User: The target is a zinc finger CHCC-type domain-containing protein from Pseudomonadota.

Target sequence: MAETHIPYYQNTDGHSVIEIPVKKFKCIGANPPHDHPHIYLDMGKNNSIVCPYCSTLYKYNSTLSEFETIPPNCLVEN

Starting antibody Fv, numbered sequentially along each chain: VH: EVQLVESGGGLVQPKGSLKLSCAASGFTFSSYPMNWVRQAPGKGLEWVARILGVLGSYVTYYADSVKDRFTISRDDSQSMLYLQMNNLKTEDTAMYYCVRMFFDYWGQGTSVTVSS VL: DIQMTQSPASLSASVGETVTITCRASGNIHDDLAWFQQKQGKSPQLLVYNANTLMDGVPSRFSGSGSGTQYSLKINSLQPEDFGSYYCQHVDATSFTFGGGTKLEIK

The predicted pose of the binder on its target:
């Protein structure tokens, strides 16, 4: 089983929904310095999850490449 | 300056009900998820309930120990957070704290005693 | 559900000493860990979040560390105002779990 880096997502623009290609990730809220504490989120068997800090709704979309989001540019570069 | 002020605590008999209030000021209340956290005398901290802000459509979460007995609610026009506590048990005896979002600001607490 | 085991339950130390408090999670918590200080008769205050990020105004003698399932709060050169209780906390999407607490007393 391969170990993988967990992607981080941001919602600085305040989108009601962000579609992402993974089920396991971290949410940071807005980009620093306005971020909330980073939180690991796991959709499990579901296809969506709400961040308990910033209320962003993340939806799983298996058709996206590993760097894509809808709306675009919600992946945090580390 | 952020302030959170709890009220409504007191002495209540088992199976009774009590409604706690928290008055918030110094921030845009409707934008912040809010929590209740409790602490039994001489014991540790226990998270009780959370309610999301307007962006999260006010979705609520509860600890298993209080689910179906307690209801968290808010009135954003008055900047008030509430906790309706029903079917109270002696193990609900605690100091109850109003707590903002990621636990960055805490009120001073209101005391609830459930005793025969 | 992730369980948090905090140790020691109590600790006596003198001003100027260095102490370490630990928190063990029952599974990987991905650095989603906070530390709180509660002085006698007062509300808790957030000290550290994201395992090692200090809140503004927290003295640099406090530090958080750890990863995976084991985390620590270290207090260098204890001051009189540092005595009280300390709690770790894990947060996930639906639950918010505190450790059992550590009471730090003056020797």
């Amino acid at each position: 089983m391969a170990e993988t880096h967990i992607p981080y997502y941001q919602n600085t623009d305040g989108h009601s929904v962000i579609e992402i290609p993974v089920k396991k990730f971290k949410c940071i809220g807005a980009n620093p310095p306005h971020d909330h504490p980073h939180i690991y989120l796991d959709m499990g068997k579901n296809n969506s999850i709400v961040c308990p800090y910033c209320s962003t709704l993340y939806k799983y979309n298996s058709t996206l490449s590993e760097f894509e989001t809808i709306p675009p540019n919600c992946l945090v570069e580390n | 300056e952020v302030q959170l002020v709890e009220s409504g605590g007191g002495l209540v008999q088992p199976k009774g009900s009590l409604k706690l209030s928290c008055a918030a000021s110094g921030f845009t209340f409707s934008s912040y998820p809010m929590n209740w956290v409790r602490q039994a005398p001489g014991k540790g901290l226990e998270w009780v309930a959370r309610i999301l802000g307007v962006l999260g459509s006010y979705v609520t979460y509860y600890a298993d120990s209080v689910k179906d007995r307690f209801t968290i609610s808010r009135d954003d026009s008055q900047s008030m957070l509430y906790l309706q506590m029903n079917n109270l048990k002696t193990e609900d005896t605690a100091m109850y704290y109003c707590v903002r979002m990621f636990f960055d600001y805490w009120g001073q607490g209101t005391s609830v005693t459930v005793s025969s | 559900d992730i369980q948090m085991t905090q140790s020691p339950a109590s600790l006596s130390a003198s001003v100027g000493e260095t102490v370490t408090i630990t928190c063990r999670a029952s599974g990987n918590i991905h650095d989603d860990l906070a530390w709180f200080q509660q002085k006698q008769g007062k509300s808790p205050q957030l000290l550290v979040y994201n395992a090692n990020t200090l809140m503004d105004g927290v003295p640099s003698r406090f530090s958080g560390s750890g990863s995976g399932t084991q985390y620590s709060l270290k207090i260098n050169s204890l001051q009189p105002e540092d005595f009280g209780s300390y709690y770790c906390q894990h947060v996930d999407a639906t639950s918010f779990t505190f450790g059992g607490g550590t009471k730090l007393e003056i020797k």

Model: Every structure and binding effect discussed here is a computational prediction, not a measurement.

User: Characterise the binding outcome of light D32W.

Model: Predicted binding is greatly impaired, so the starting design remains the incumbent, the best so far. Light D32, in CDR-L1, forms a salt bridge with target K26, rests against target I39 and Y40, and hydrogen bonds to the Y40 backbone. With tryptophan, no reliable pose emerges. A bulky, uncharged ring probably suits this polar spot poorly.

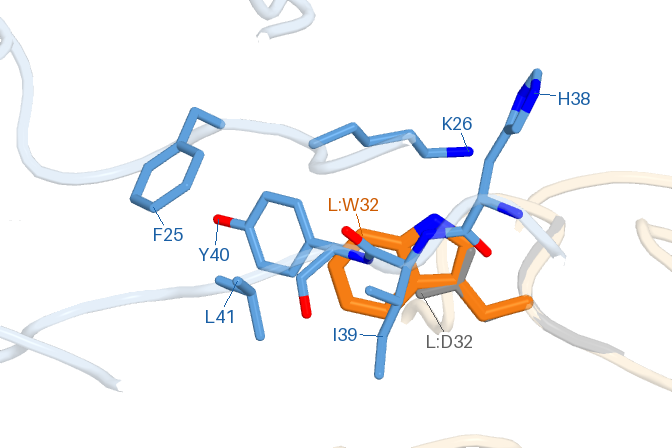
Light D32W is laid onto the earlier design's pose near target K26, I39 and Y40, with the old side chain gray, the new one orange and target residues blue. Each close-up shows one of several predicted models, with close polar atoms joined by dashes; only those that persist from model to model count as bonds in the text.

User: Compared with the incumbent, does heavy L52I + light D32G improve binding?

Model: No, predicted binding declines sharply. Heavy L52, in CDR-H2, touches target P52 in the incumbent, but the variant cannot be placed with confidence. Glycine removes the acidic side chain at light 32, a plausible cause, though this trial cannot separate the swaps.

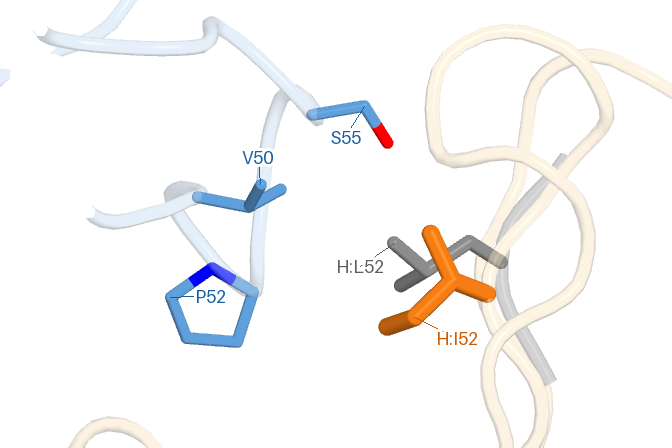
Heavy L52I is shown with target V50, P52 and S55.

User: Characterise the effect of light A93L on binding.

Model: Unfavourable: modelled binding suffers. Light A93, in CDR-L3, lies against target I49, and so does the leucine. The larger side chain finds no new partner, but the contacts do not otherwise explain the decline.

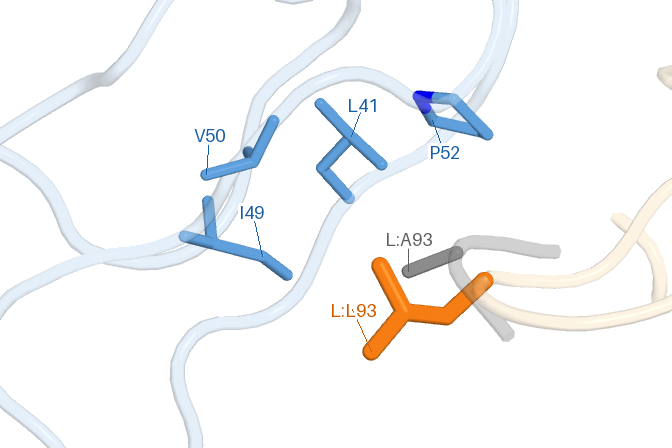
Light A93L is shown with target L41, I49, V50 and P52.

User: True or false: light D32G + light V91I binds less tightly than the incumbent.

Model: True, it is predicted to bind far less tightly. Light V91, in CDR-L3, nestles against target I39 and Y53, and the variant has no dependable pose to compare. Both trials containing light D32G end this way, which casts suspicion on the glycine without clearing the isoleucine.

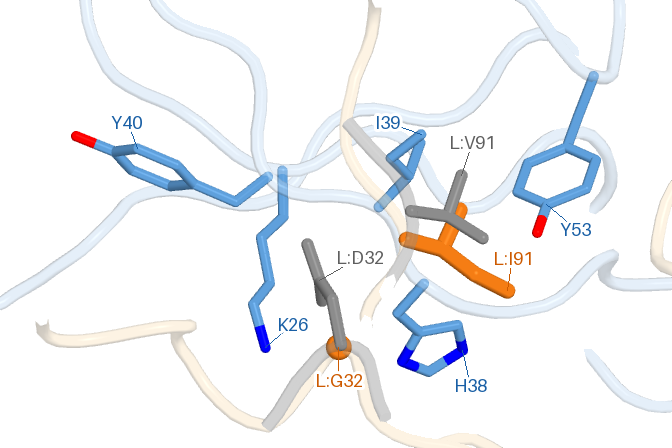
Light D32G + light V91I is shown with target K26, I39, Y40 and Y53.

User: What is the binding outcome of heavy S31D + heavy F102Y?

Model: Predicted binding improves, and both swaps enter the incumbent. Heavy F102, in CDR-H3, contacts target P37 and Y53. Tyrosine keeps the aromatic ring and those contacts, adds a hydroxyl, and also reaches target H36. Heavy 31, in CDR-H1, has no lasting contact as either serine or aspartate. The tyrosine is the likelier contributor, but neither swap is tested alone.

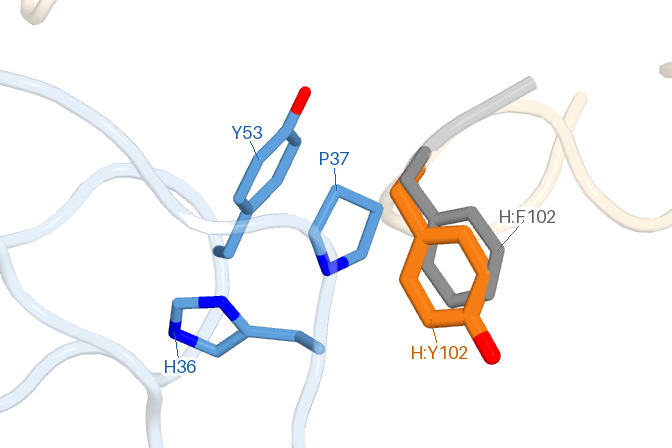
Heavy F102Y is shown with target H36, P37 and Y53.

User: Does heavy R50K + light A93Y bind better than the incumbent?

Model: No, computed binding falls steeply. Heavy R50, in CDR-H2, touches target P52 and hydrogen bonds to its backbone, while lysine keeps only the touch. Light Y93 spreads beyond target I49 to L41, V50 and P52, and light F96 loses its contact with that proline. The tyrosine may crowd its neighbours, though either swap could be responsible. A wider footprint is not necessarily a better one.

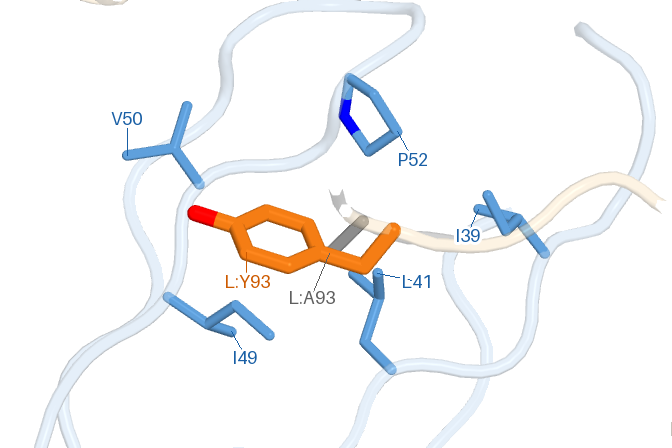
Light A93Y is shown with target L41, I49, V50 and P52.

User: Characterise the effect of light D32N + light A93S.

Model: Unfavourable: predicted binding suffers. Light N32 keeps the contacts with target I39 and Y40, including the backbone hydrogen bond, but the neutral amide gives up the salt bridge to target K26. Light S93 still meets target I49. Elsewhere, light H30 loses its backbone hydrogen bond to target K26, light N50 leaves target P37, and heavy L52 picks up target S55. Losing the charge may loosen the light chain's grip, although the serine could contribute.

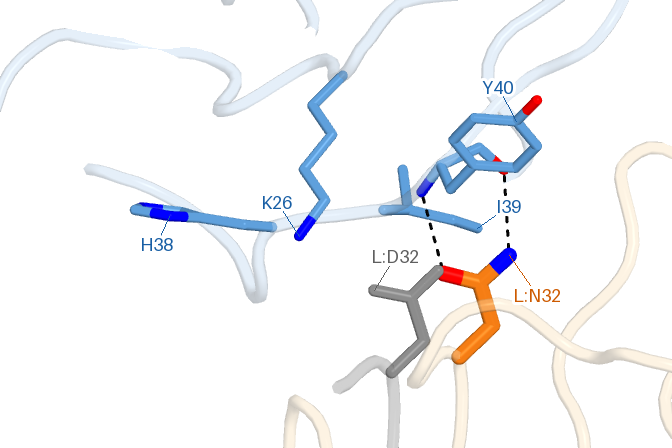
Light D32N is shown with target K26, H38, I39 and Y40.

User: True or false: light N50L binds less tightly than the incumbent.

Model: True, it is expected to bind much less tightly. Light N50, in CDR-L2, sits against target P37 and H38 and hydrogen bonds to the H38 backbone. The leucine variant yields no trustworthy pose. Leucine is similar in size but its side chain cannot hydrogen bond, suggesting that the amide matters here.

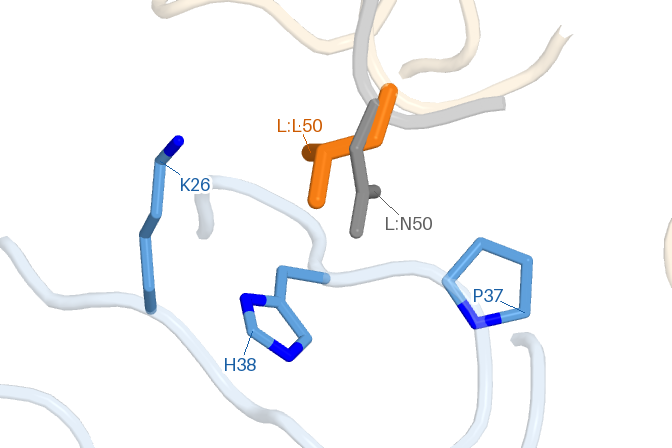
Light N50L is shown with target K26, P37 and H38.

User: Characterise the binding outcome of light D32F.

Model: Modelled binding is severely impaired, and the variant's placement is uncertain. Phenylalanine can replace neither the salt bridge to target K26 nor the hydrogen bond to the backbone of target Y40. As with tryptophan, added hydrophobic surface seems a poor trade for those polar interactions.

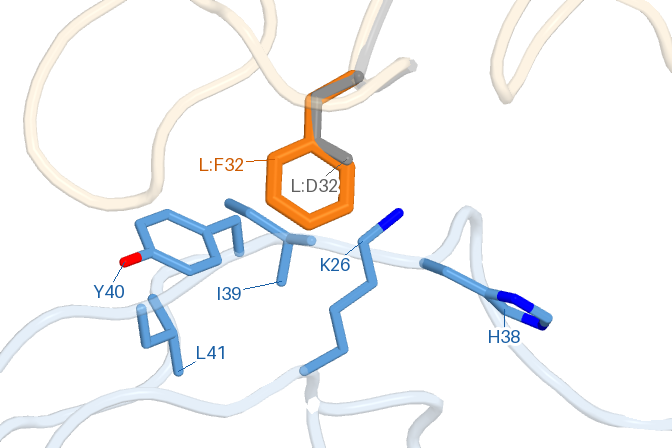
Light D32F is laid onto the earlier design's pose near target K26, I39 and Y40.

User: Compared with the incumbent, does heavy G53N improve binding?

Model: Yes, predicted binding improves, and the swap is carried forward. Heavy G53, in CDR-H2, only grazes target S55, whereas asparagine hydrogen bonds to it. Nearby, heavy L55 gains contact with target S16 and S55. A short amide is a natural partner for serine, and the new bond may settle the loop against the target.

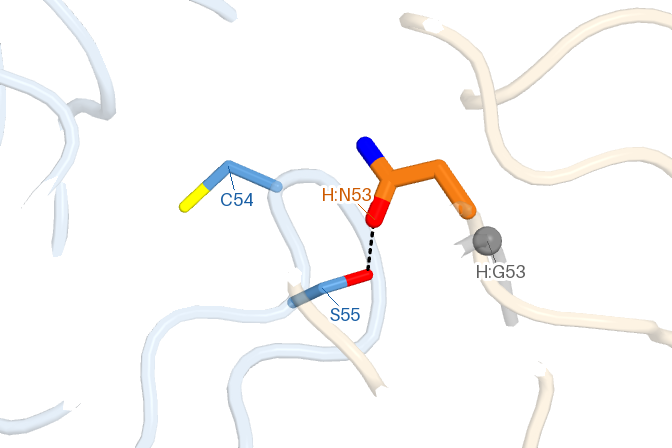
Heavy G53N is shown with target C54 and S55.

User: What effect does light D32Q have on binding?

Model: An unfavourable one: computed binding weakens. In this incumbent, light D32 no longer shows the salt bridge, and glutamine reproduces its contacts with target I39 and Y40, hydrogen bond included. The losses fall on neighbours: light H30 drops its backbone hydrogen bond to target K26, and light N50 no longer rests against target P37 and H38. The longer, neutral side chain may shift how these loops sit.

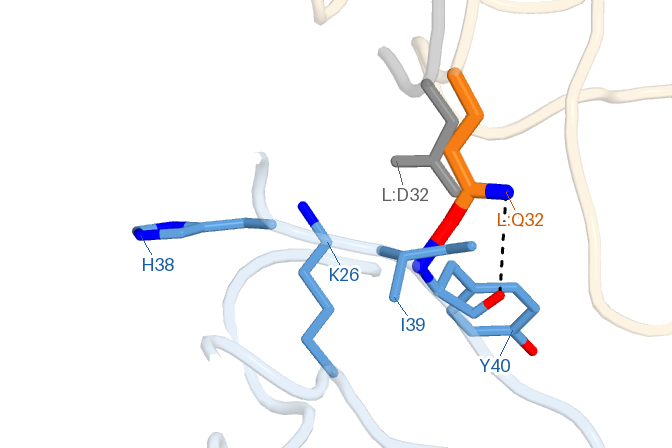
Light D32Q is shown with target K26, H38, I39 and Y40.

User: True or false: light D32E + light V91I binds less tightly than the incumbent.

Model: True, and the predicted loss is large. Light E32 retains the charge, the contacts with target I39 and Y40, and the backbone hydrogen bond. Light I91 meets target I39 and Y53 as valine does. The contacts therefore leave the result unexplained. Each swap adds a carbon beside target I39, so crowding is possible.

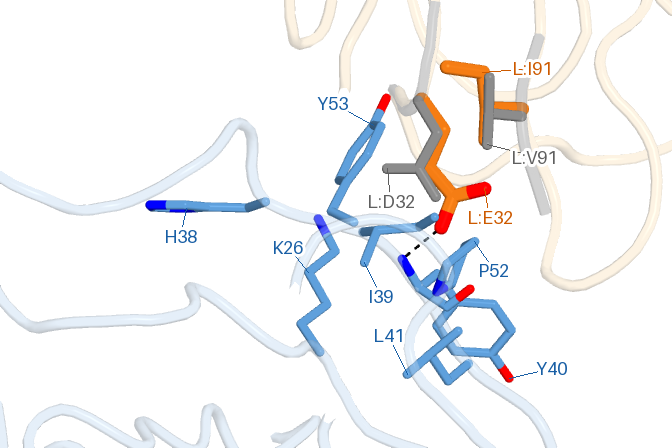
Light D32E + light V91I is shown with target K26, I39, Y40 and Y53.

User: Characterise the binding outcome of light F96V.

Model: Predicted binding improves, making this the new incumbent. Light F96, in CDR-L3, leans on target P52, while valine makes no persistent target contact. Heavy R50 also loses its hydrogen bond to the backbone of target P52, but heavy P33 gains contact with target Y53. Removing the ring may let the target seat differently, though the contacts alone do not clearly account for the gain.

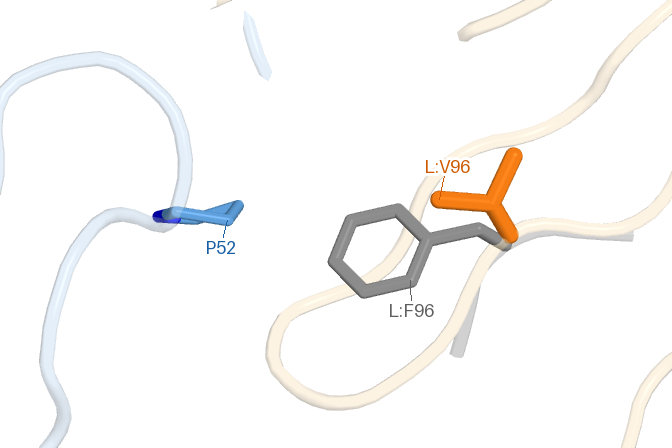
Light F96V is shown with target P52.

User: Does heavy L52Y improve on the incumbent's binding?

Model: No, modelled binding declines. Heavy L52 now lies against target S55, and tyrosine extends that contact to target V50 and P52. No lost contact explains the decline. Perhaps the rigid ring fits this surface less comfortably than leucine does.

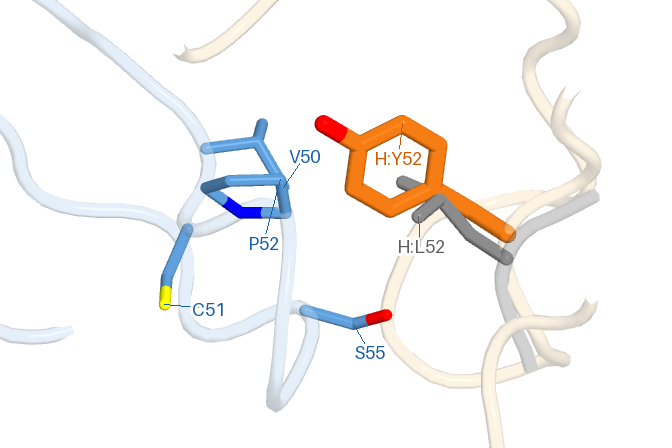
Heavy L52Y is shown with target V50, C51, P52 and S55.

User: Characterise the effect of heavy G56K + heavy Y102S.

Model: Strongly unfavourable: predicted binding suffers badly. Heavy G56, in CDR-H2, just brushes target S55, while lysine hydrogen bonds to the backbone of target S16 and lies along target V50, S55 and L57. Light D32 also regains its salt bridge to target K26. However, serine at heavy 102 keeps only target P37, giving up H36 and Y53. Heavy M101 loses target H36, and heavy L55 loses target S16 and S55. The missing ring is a likely cost, but the lysine may also disturb its own loop.

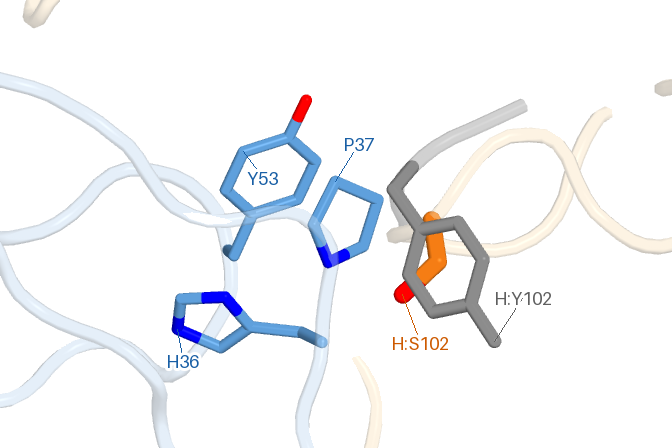
Heavy Y102S is shown with target H36, P37 and Y53.

User: True or false: light D32F + light Y49V binds less tightly than the incumbent.

Model: True, computed binding is far weaker. Light F32 touches target P37, H38, I39 and Y53 but abandons target Y40 and its backbone hydrogen bond. Light 49, a framework position, meets target P37 as either tyrosine or valine, while light N50 loses that proline. Light D32F alone is already very damaging in an earlier trial, so it could explain this result without the valine.

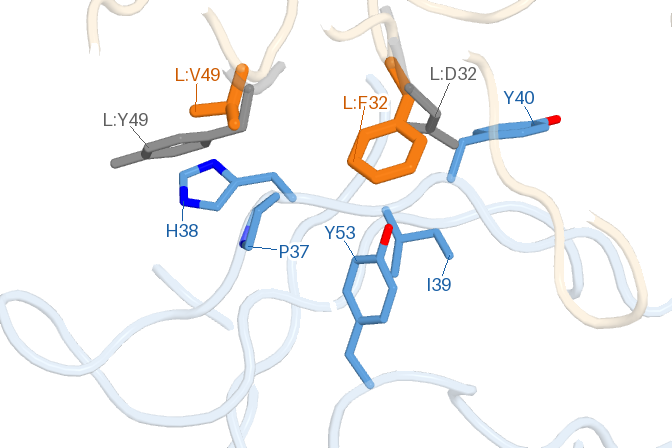
Light D32F + light Y49V is shown with target P37, H38, I39, Y40 and Y53.

User: Characterise the binding outcome of light D32W on the present incumbent.

Model: Predicted binding is again greatly impaired. Aspartate holds target I39 and Y40, whereas the tryptophan variant finds no convincing pose. The swaps adopted elsewhere apparently do nothing to accommodate a large ring here.

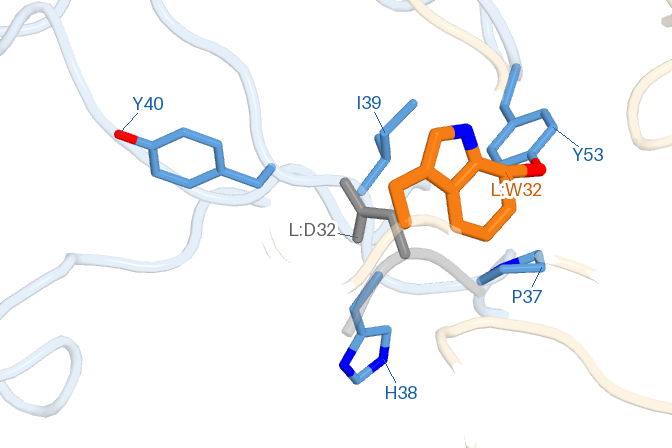
Light D32W is shown with target P37, H38, I39, Y40 and Y53.

User: Which design is best overall?

Model: The one carrying heavy S31D + heavy G53N + heavy F102Y + light F96V. It is predicted to bind far better than the start, and its interface is modelled with confidence.

Final design: VH: EVQLVESGGGLVQPKGSLKLSCAASGFTFSDYPMNWVRQAPGKGLEWVARILNVLGSYVTYYADSVKDRFTISRDDSQSMLYLQMNNLKTEDTAMYYCVRMYFDYWGQGTSVTVSS VL: DIQMTQSPASLSASVGETVTITCRASGNIHDDLAWFQQKQGKSPQLLVYNANTLMDGVPSRFSGSGSGTQYSLKINSLQPEDFGSYYCQHVDATSVTFGGGTKLEIK

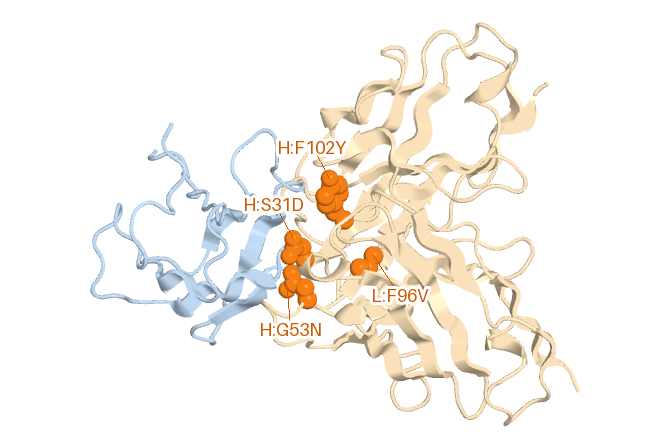
The whole final complex shows the target in pale blue and the binder in pale orange, with side chains that differ from the start as orange spheres.

User: What does this target want from a binder?

Model: On the light chain, the predictions favour short polar side chains that hydrogen bond to the target's backbone: light D32 at target Y40, and light N50 at target H38. Light H30 supports them through its backbone hydrogen bond to target K26. Compact hydrophobic residues suit the adjoining surface, with light V91 on target Y53 and light A93 on target I49, and valine is preferred to phenylalanine at light 96.

On the heavy chain, they favour an aromatic ring at 102, where tyrosine covers target H36, P37 and Y53 beside heavy M101, although its gain is seen only together with heavy S31D. They also favour a hydrogen-bonding asparagine at heavy 53, facing target S55 with heavy L52 and L55 close by.

They disfavour replacing light D32, since every variant that does so fares worse, as well as leucine at light 50 and extra bulk at light 93 or heavy 52, even where it touches more of the target.